# Substitutions in a minibinder against a MarR family regulator

The starting design was a 93-residue, three-helix minibinder directed at a bacterial regulatory protein of the MarR family from Eubacteriales. All structures and binding outcomes described here were computed rather than measured.

Target sequence: MKNKEKMENQPQSKTECAIAAYNSLWKEQNEIYSAAARSFGLSDSAMWILYFLRLNNGTCQQKELASSLSQPKQTTNSAVKQLERGGYVTLKCGSDRRCRLVELTPKGSGLAVSTSDHVIAAERETWGDFTEEEQDSLIELLSKYNKRLKTRMEEKNEK

Starting binder sequence: MYFENYFYKLLNRYLLRRLIERKGPNSPQTQKAARMIESADDAEEEVLDLYAEADANDDDDDEELQAAIAAAQANLRRKRSEATDYLVDALDQ

A model of the two together, with the target as the first chain:
Amino acid sequence: MKNKEKMENQPQSKTECAIAAYNSLWKEQNEIYSAAARSFGLSDSAMWILYFLRLNNGTCQQKELASSLSQPKQTTNSAVKQLERGGYVTLKCGSDRRCRLVELTPKGSGLAVSTSDHVIAAERETWGDFTEEEQDSLIELLSKYNKRLKTRMEEKNEK
Amino acid sequence: MYFENYFYKLLNRYLLRRLIERKGPNSPQTQKAARMIESADDAEEEVLDLYAEADANDDDDDEELQAAIAAAQANLRRKRSEATDYLVDALDQ
């Protein structure tokens, strides 16, 4: 009992404050994108499917969409099916017969113009406010963070 | 082109450009990173060749071909990740 209460009342270290700040920024970024999807009348998944299709010239493998969204395959597949039902995409057999290609229709491209294309443009403008040095530092710092965290998580799995 | 692999490819090209800027194009670290990226590109070609073979056949139950595709995909992911890890370490020094 007392050891629990002591640990719960200990002041946060500078590192713990930094982790909390980072987590708050990550959560804020996610809400910015979710609010955009809601303003378009889209689910998050639908907005990101349109986003990635537009970045990949209107065609993308269905399994790659799930991976890119960091979502369960079932959630992504449901959103793709809803878009297909609405006439915004078609499913085609790709080079891997067990993988289906999701392709924008002209109606889907029109929807993307009024929705996900605004997200792409906003990201371009936001990054354009940064100097080349700031862009490079951000990418390198995040790459370092991801590699170091991956290493630490793999060490814990081994022991 | 496969979207997830495309992003890893772009990241590694970005980091290699940074390594060239810091250590020069002929440094041992830069040359090794370039070879790792080339090896990953070769692995990508294998995946694409296997997809083309699968697309040419109507046998969806070809377990040997599907196992080969899965193995080639795993190999590509590993090579991409190893290249990224090397680039990050080289830039951090």

At the binder's N-terminus, Phe3 and Phe7 rested against target Phe52. Further along helix 1, binder Tyr14, Arg17, Arg18 and Arg22 met an acidic patch formed by target Asp136 and Glu140. Helix 2 lay against target Ser95 and Asp96. On helix 3, binder Asp85, Asp89 and Asp92 faced a basic stretch comprising target Lys144, Lys147, Arg148 and Lys150.

Each trial altered the working design, meaning the best design found up to that point, and was compared with it.

## Trial 1: Tyr2→Thr/Arg18→Lys

Carrying Tyr2→Thr/Arg18→Lys, the binder was predicted to bind far more weakly than the starting design. In the N-terminal loop, Tyr2 had hydrogen-bonded to target Gln61 and Ser95, while Arg18 on helix 1 had formed salt bridges with target Asp136 and Glu140. Threonine is much shorter than tyrosine, and lysine lacks arginine's broad hydrogen-bonding group. Either could have mattered, but the variant could not be placed reliably on the target.

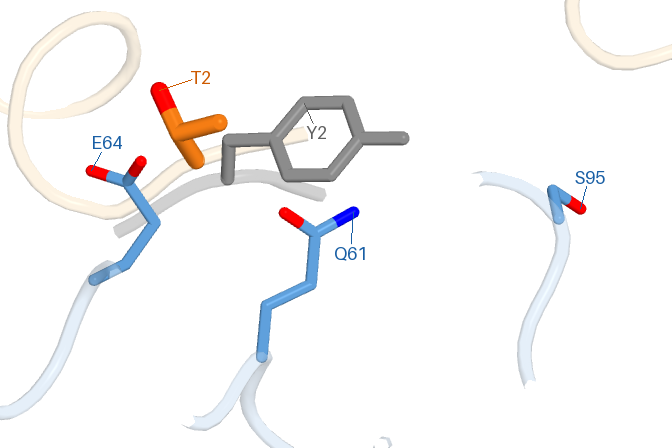
Binder Tyr2→Thr beside target Gln61, Glu64 and Ser95, with the old side chain gray, the new one orange and target residues blue. Dashes in these pictures mark polar contacts in a single prediction; the text follows the consensus of the predictions, so the two can differ.

## Trial 2: Leu11→Phe/Asn57→Met

The binder bearing Leu11→Phe/Asn57→Met was predicted to stick less well than the working design. On helix 1, Phe11 only grazed target Ile139 and Ser143, as leucine had, and loop residue 57 lost its faint contact with target Arg97. Helix 3 also gave up contacts, including Ser81's hydrogen bond to target Lys150, so the cost may have been indirect.

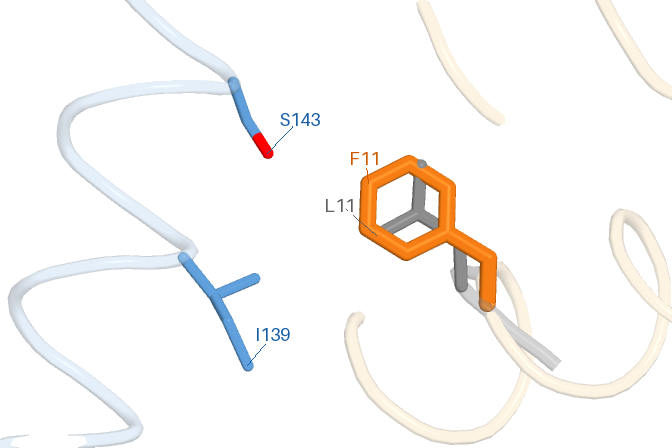
Binder Leu11→Phe beside target Ile139 and Ser143.

## Trial 3: Arg17→Trp/Asp55→Glu

The Arg17→Trp/Asp55→Glu mutant was computed to be strongly affinity-reducing. Arg17 on helix 1 had paired with target Asp136, and Asp55 on helix 2 had leaned on target Ser95. Replacing a complementary charge with a bulky neutral ring was a plausible cause, but no dependable pose emerged and neither substitution was tested alone.

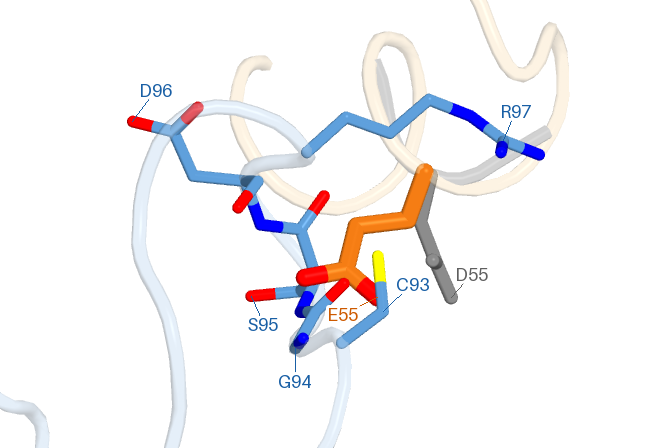
Binder Asp55→Glu, laid onto the earlier pose, near target Ser95, Asp96 and Arg97.

## Trial 4: Tyr2→Pro

Following Tyr2→Pro, predicted binding was essentially unaltered, and the substitution was not kept. Proline gave up the loop's hydrogen bonds to target Gln61 and Ser95, while contacts appeared elsewhere, including binder Tyr6 against target Leu55. The tyrosine thus seemed replaceable, which pointed to Lys18, or to threonine specifically, as the trouble in trial 1.

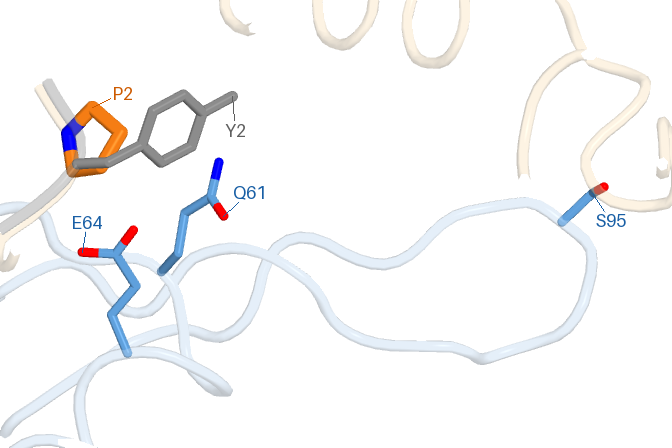
Binder Tyr2→Pro beside target Gln61, Glu64 and Ser95.

## Trial 5: Met1→Gly

What Met1→Gly did to predicted binding was reduce it. The binder's first residue had made a backbone hydrogen bond to target Asn56, whereas glycine merely brushed target Glu64. Glycine can form the same backbone bond, so its greater flexibility may have loosened the terminus.

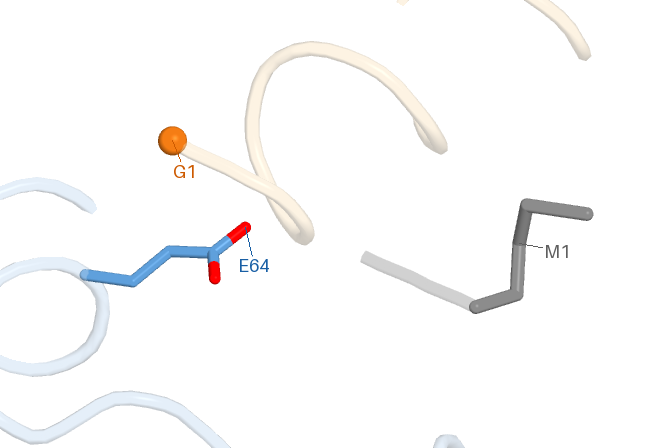
Binder Met1→Gly near target Glu64, with the old binder laid onto the new pose.

## Trial 6: Ala54→Asp/Arg77→Lys/Asp92→Glu

Carrying Ala54→Asp/Arg77→Lys/Asp92→Glu, the binder improved in predicted binding and became the working design. On helix 2, Ala54 had hardly reached the target, but Asp54 formed a salt bridge with target Lys73. On helix 3, Glu92 preserved the pairing with target Lys144 and Arg148, and residue 77 made no lasting contact in either form.

The pose also shifted. Binder Tyr6 settled against target Phe52 and Ser68, and binder Phe3 now lay among target Trp48, Tyr51, Phe52 and Leu69. The new charge pair was an attractive explanation, although the gain could be assigned only to the substitutions together.

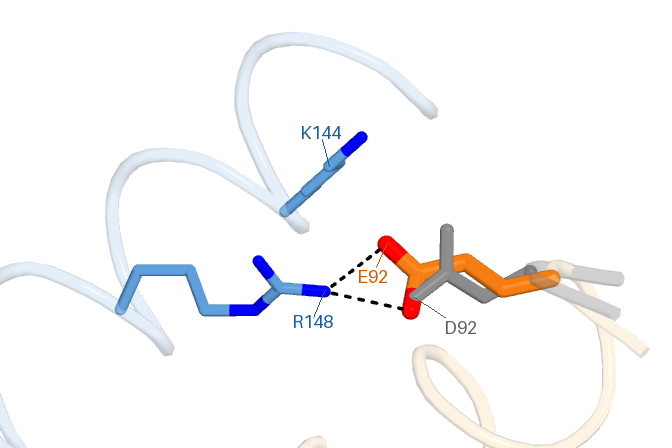
Binder Asp92→Glu beside target Lys144 and Arg148.

## Trial 7: Tyr14→Asp/Asp60→Leu/Asp85→Glu

The binder bearing Tyr14→Asp/Asp60→Leu/Asp85→Glu was predicted to hold the target far less well than the working design. Tyr14 had contacted target Asp136 and Ile139, loop residue Asp60 had hydrogen-bonded to target Gln74, and Asp85 had paired with target Lys150. An aspartate at position 14 might be repelled by the acidic patch, but there was no trustworthy pose to confirm this.

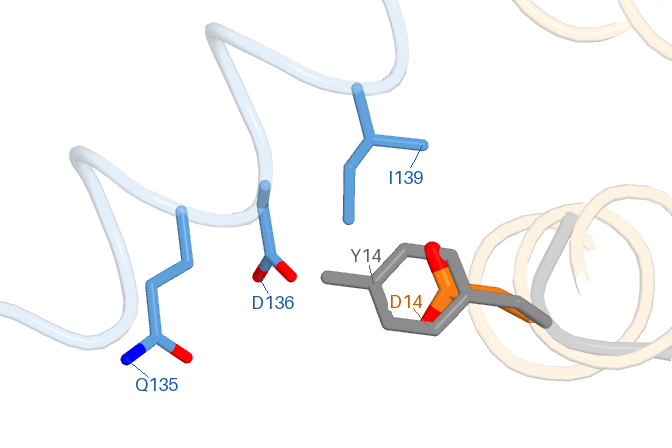
Binder Tyr14→Asp, laid onto the earlier pose, beside target Gln135, Asp136 and Ile139.

## Trial 8: Phe3→Leu

The Phe3→Leu mutant was predicted to be affinity-enhancing and was carried forward. Leucine kept this loop position's contacts with target Trp48, Tyr51, Phe52 and Leu69 and added target Ser68, while binder Phe7 gained packing against target Trp48. A smaller, more adaptable hydrophobic side chain probably fitted this aromatic patch better, outweighing losses such as binder Glu4's backbone hydrogen bond to target Ser70.

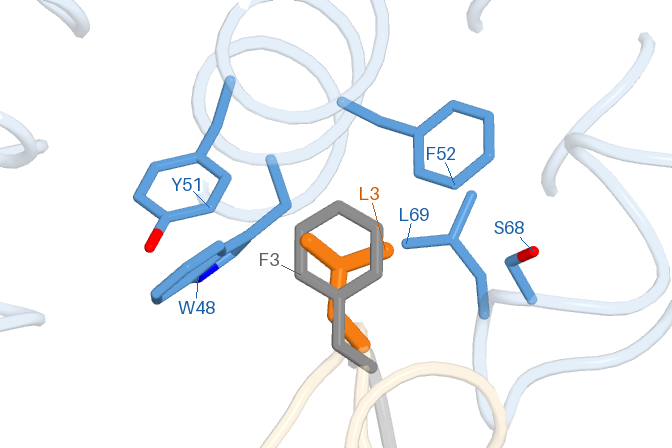
Binder Phe3→Leu among target Trp48, Tyr51, Phe52, Ser68 and Leu69.

## Trial 9: Tyr8→Lys/Ala52→Asp

Following Tyr8→Lys/Ala52→Asp, predicted binding was enhanced, and both substitutions entered the working design. Position 8 on helix 1 had no persistent target contact before or after. On helix 2, Ala52 had rested against target Arg98, whereas Asp52 made a backbone hydrogen bond to it and a salt bridge with target Lys63. Binder Asn5 and Glu44 also gained hydrogen bonds to target Ser67, though others were lost. Charge pairing again seemed helpful, but its effect was not isolated.

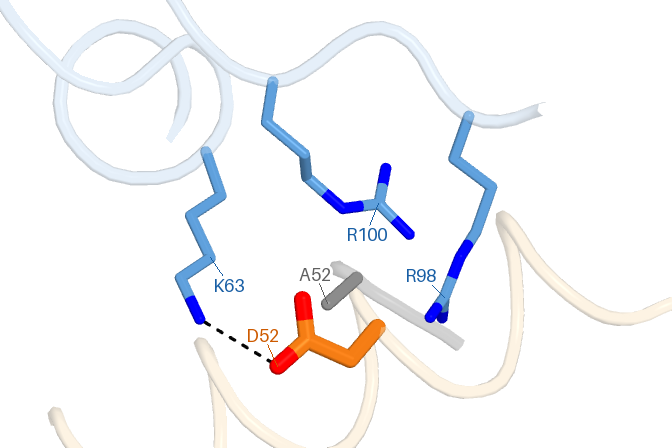
Binder Ala52→Asp beside target Lys63, Arg98 and Arg100.

## Trial 10: Tyr2→Pro

Applied to the updated working design, Tyr2→Pro did essentially nothing to predicted binding and was not adopted. By now Tyr2 lay against target Trp48, and proline did the same. Its nonpolar ring apparently supplied enough surface for that contact.

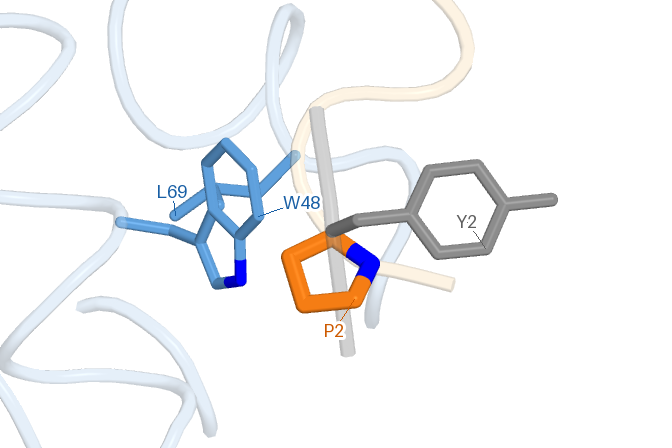
Binder Tyr2→Pro beside target Trp48 and Leu69.

## Trial 11: Tyr6→Val/Tyr14→Asn

Carrying Tyr6→Val/Tyr14→Asn, the binder was severely impaired in predicted binding. These helix 1 tyrosines had covered separate patches, Tyr6 at target Phe52 and Ser68, and Tyr14 at target Asp136 and Ile139. Shortening both may have removed support at both sites, though the variant's placement was too uncertain to inspect.

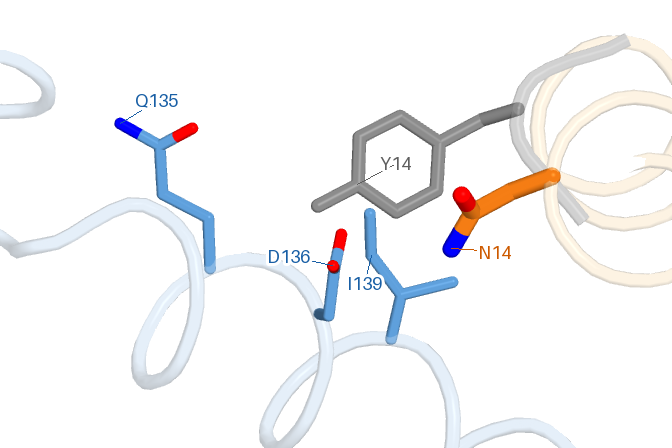
Binder Tyr14→Asn beside target Gln135, Asp136 and Ile139.

## Trial 12: Tyr2→Asp/Leu11→Gln/Leu48→Asn

The binder bearing Tyr2→Asp/Leu11→Gln/Leu48→Asn was predicted to stick far worse than the working design. Asp2 lost the packing against target Trp48, and Asn48 on helix 2 scarcely reached target Lys63, where leucine had rested. Gln11 gained a hydrogen bond to target Ser143, but the pose moved and binder Leu3 left target Tyr51. The new polar contact apparently could not make up for the lost nonpolar surface.

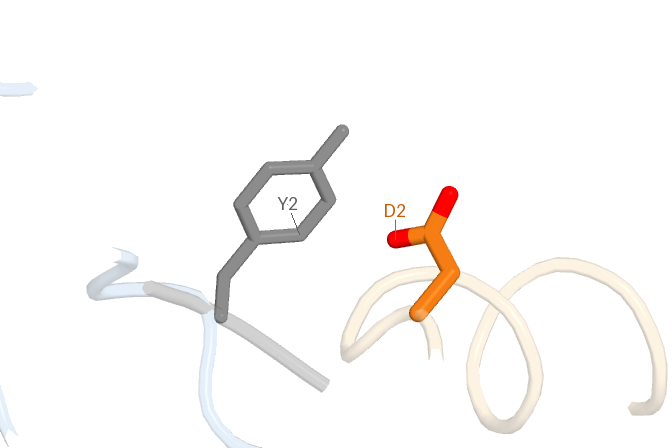
Binder Tyr2→Asp, with the old binder laid onto the new pose and no target residue near enough to draw.

## Trial 13: Tyr14→Met

The Tyr14→Met mutant was computed to be affinity-reducing. Methionine still touched target Ile139 but lost tyrosine's hydrogen bond and packing with target Asp136. Binder Glu21 no longer sat near that like-charged aspartate, yet any relief was insufficient. This single substitution suggested that the ring and its hydroxyl offered more than hydrophobic contact alone, consistent with trials 7 and 11.

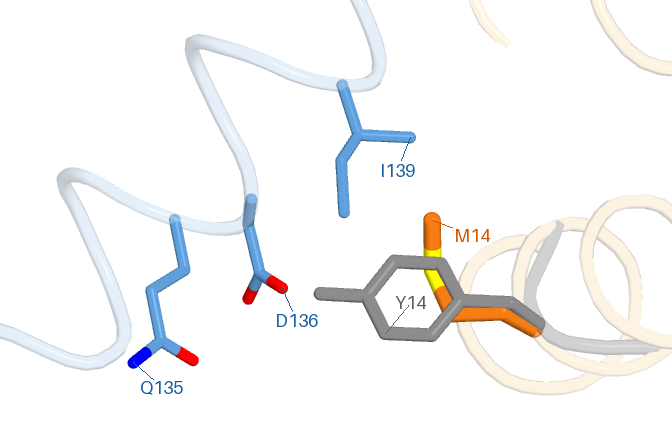
Binder Tyr14→Met beside target Gln135, Asp136 and Ile139.

## Trial 14: Met1→Leu/Tyr6→Val

Following Met1→Leu/Tyr6→Val, predicted binding was greatly reduced. Residue 1 made only glancing contact in either form, while Val6 lost tyrosine's hold on target Phe52 and Ser68. The binder shifted, taking its Tyr2 and Leu3 off target Trp48. Valine, short and branched near the backbone, was the likelier cause, though it was never tried alone.

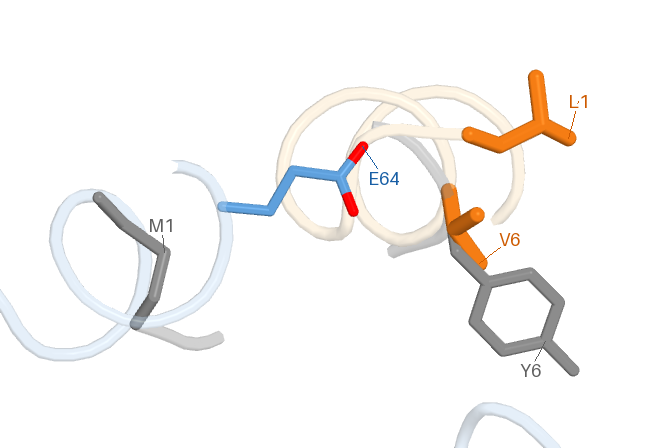
Binder Met1→Leu/Tyr6→Val with target Glu64, the old binder laid onto the new pose.

## Trial 15: Leu3→Tyr/Leu48→Glu

What Leu3→Tyr/Leu48→Glu did to predicted binding was weaken it sharply. Leu3 had sat in the target's aromatic patch and Leu48 against target Lys63, but in the altered pose neither replacement kept a stable contact. Tyrosine may have been too large and polar for a site that preferred leucine to phenylalanine. Glu48 formed no salt bridge, showing that a nearby opposite charge did not guarantee one.

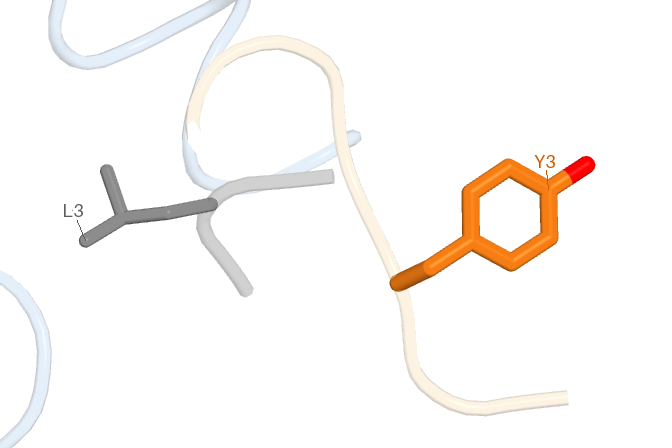
Binder Leu3→Tyr, with the old binder laid onto the new pose and no target residue near enough to draw.

## Trial 16: Leu3→Pro/Asp54→Pro/Val88→Ile

Carrying Leu3→Pro/Asp54→Pro/Val88→Ile, the binder fell far below the working design in predicted binding. Pro3 retained only target Trp48 and Leu69 from leucine's contacts. Pro54 traded the salt bridge with target Lys73 for contact with target Arg98 and, lacking a backbone NH, may have disturbed helix 2. On helix 3, Ile88 touched the same residues as valine, leaving the prolines as the more probable causes.

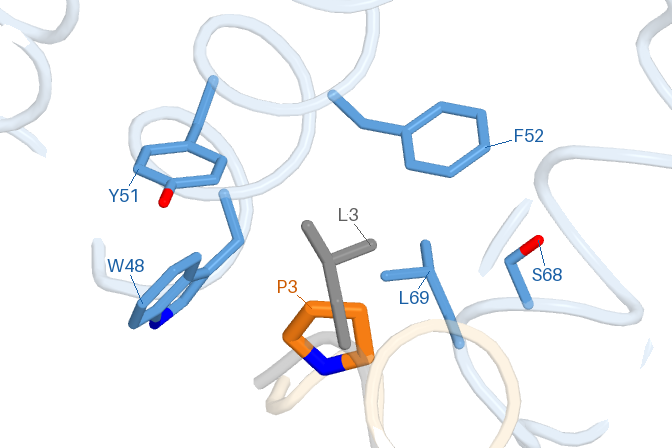
Binder Leu3→Pro among target Trp48, Tyr51, Phe52, Ser68 and Leu69.

## Trial 17: Leu76→Ala

The binder bearing Leu76→Ala was predicted to stick about as well as the working design, which was retained. Leu76 on helix 3 had only skimmed target Ser67, and alanine made no regular contact. Hydrogen bonds around target Ser67 and Ser70 were lost or rearranged, apparently at little net cost.

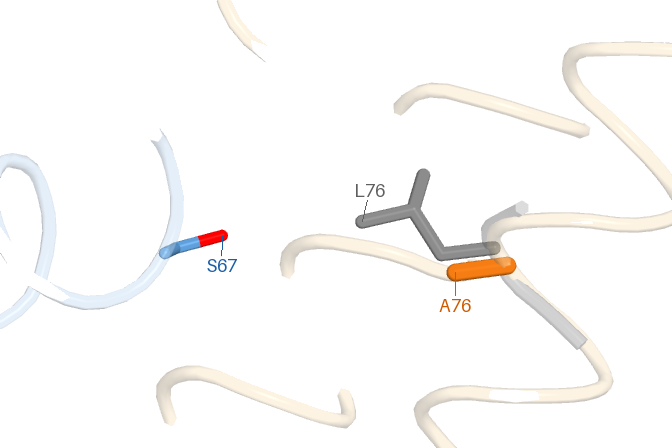
Binder Leu76→Ala near target Ser67.

## Trial 18: Met36→Leu

The Met36→Leu mutant was predicted to be affinity-neutral and was not kept. Neither side chain engaged the target from this helix 2 position. Binder Ser81 lost its hydrogen bond to target Lys150, suggesting that the same loss did not by itself explain trial 2.

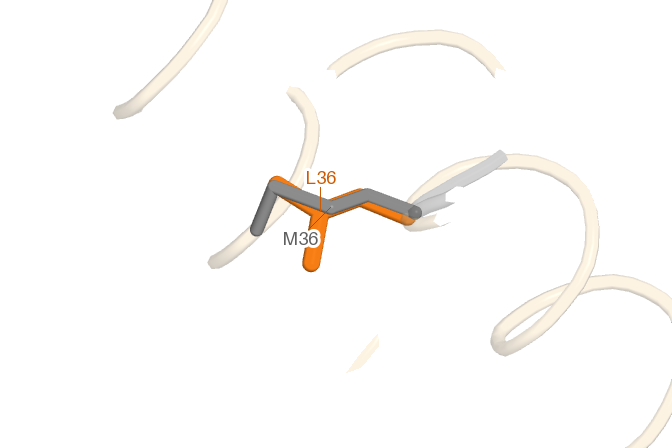
Binder Met36→Leu, with no target residue near enough to draw.

## The final design

The best design was the one formed in trial 9, carrying Phe3→Leu/Tyr8→Lys/Ala52→Asp/Ala54→Asp/Arg77→Lys/Asp92→Glu. Its predicted binding was far better than that of the starting design, and its interface was modelled with confidence.

Final binder sequence: MYLENYFKKLLNRYLLRRLIERKGPNSPQTQKAARMIESADDAEEEVLDLYDEDDANDDDDDEELQAAIAAAQANLKRKRSEATDYLVDALEQ

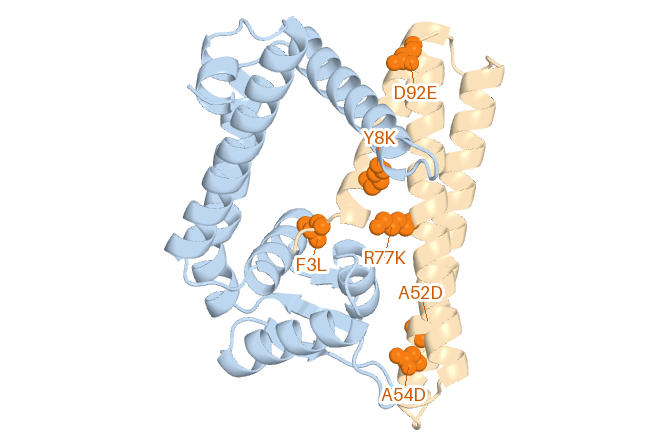
The whole final complex, with the target pale blue, the binder pale orange and side chains that differ from the start as orange spheres.

## What this target wants from a binder

The predictions favored close hydrophobic packing on target Trp48, Tyr51, Phe52 and Leu69, supplied by leucine at binder position 3 and aromatic rings at 6 and 7. Phe3→Leu was the only gain traced to a single substitution. At target Asp136, Ile139 and Glu140, they favored tyrosine at binder position 14, accompanied by arginines at 17, 18 and 22, whose individual contributions were not tested.

Acidic side chains suited the target's basic surfaces. Binder Asp52, Asp54 and Asp55 paired with target Lys63, Lys73 and Arg100, supported by packing from binder Leu48 and Tyr51. Binder Asp85, Asp89 and Glu92, surrounding Val88, met the target's stretch from Lys144 to Lys150.

The predictions tolerated binder Pro2, Leu36 and Ala76 without rewarding them, and disfavored Gly1 and Met14. On the less direct evidence of combined substitutions, they also argued against tyrosine or proline at binder position 3, short side chains at 6 or 14, polar ones at 48, replacing Arg17 or Arg18, and proline at 54 in helix 2.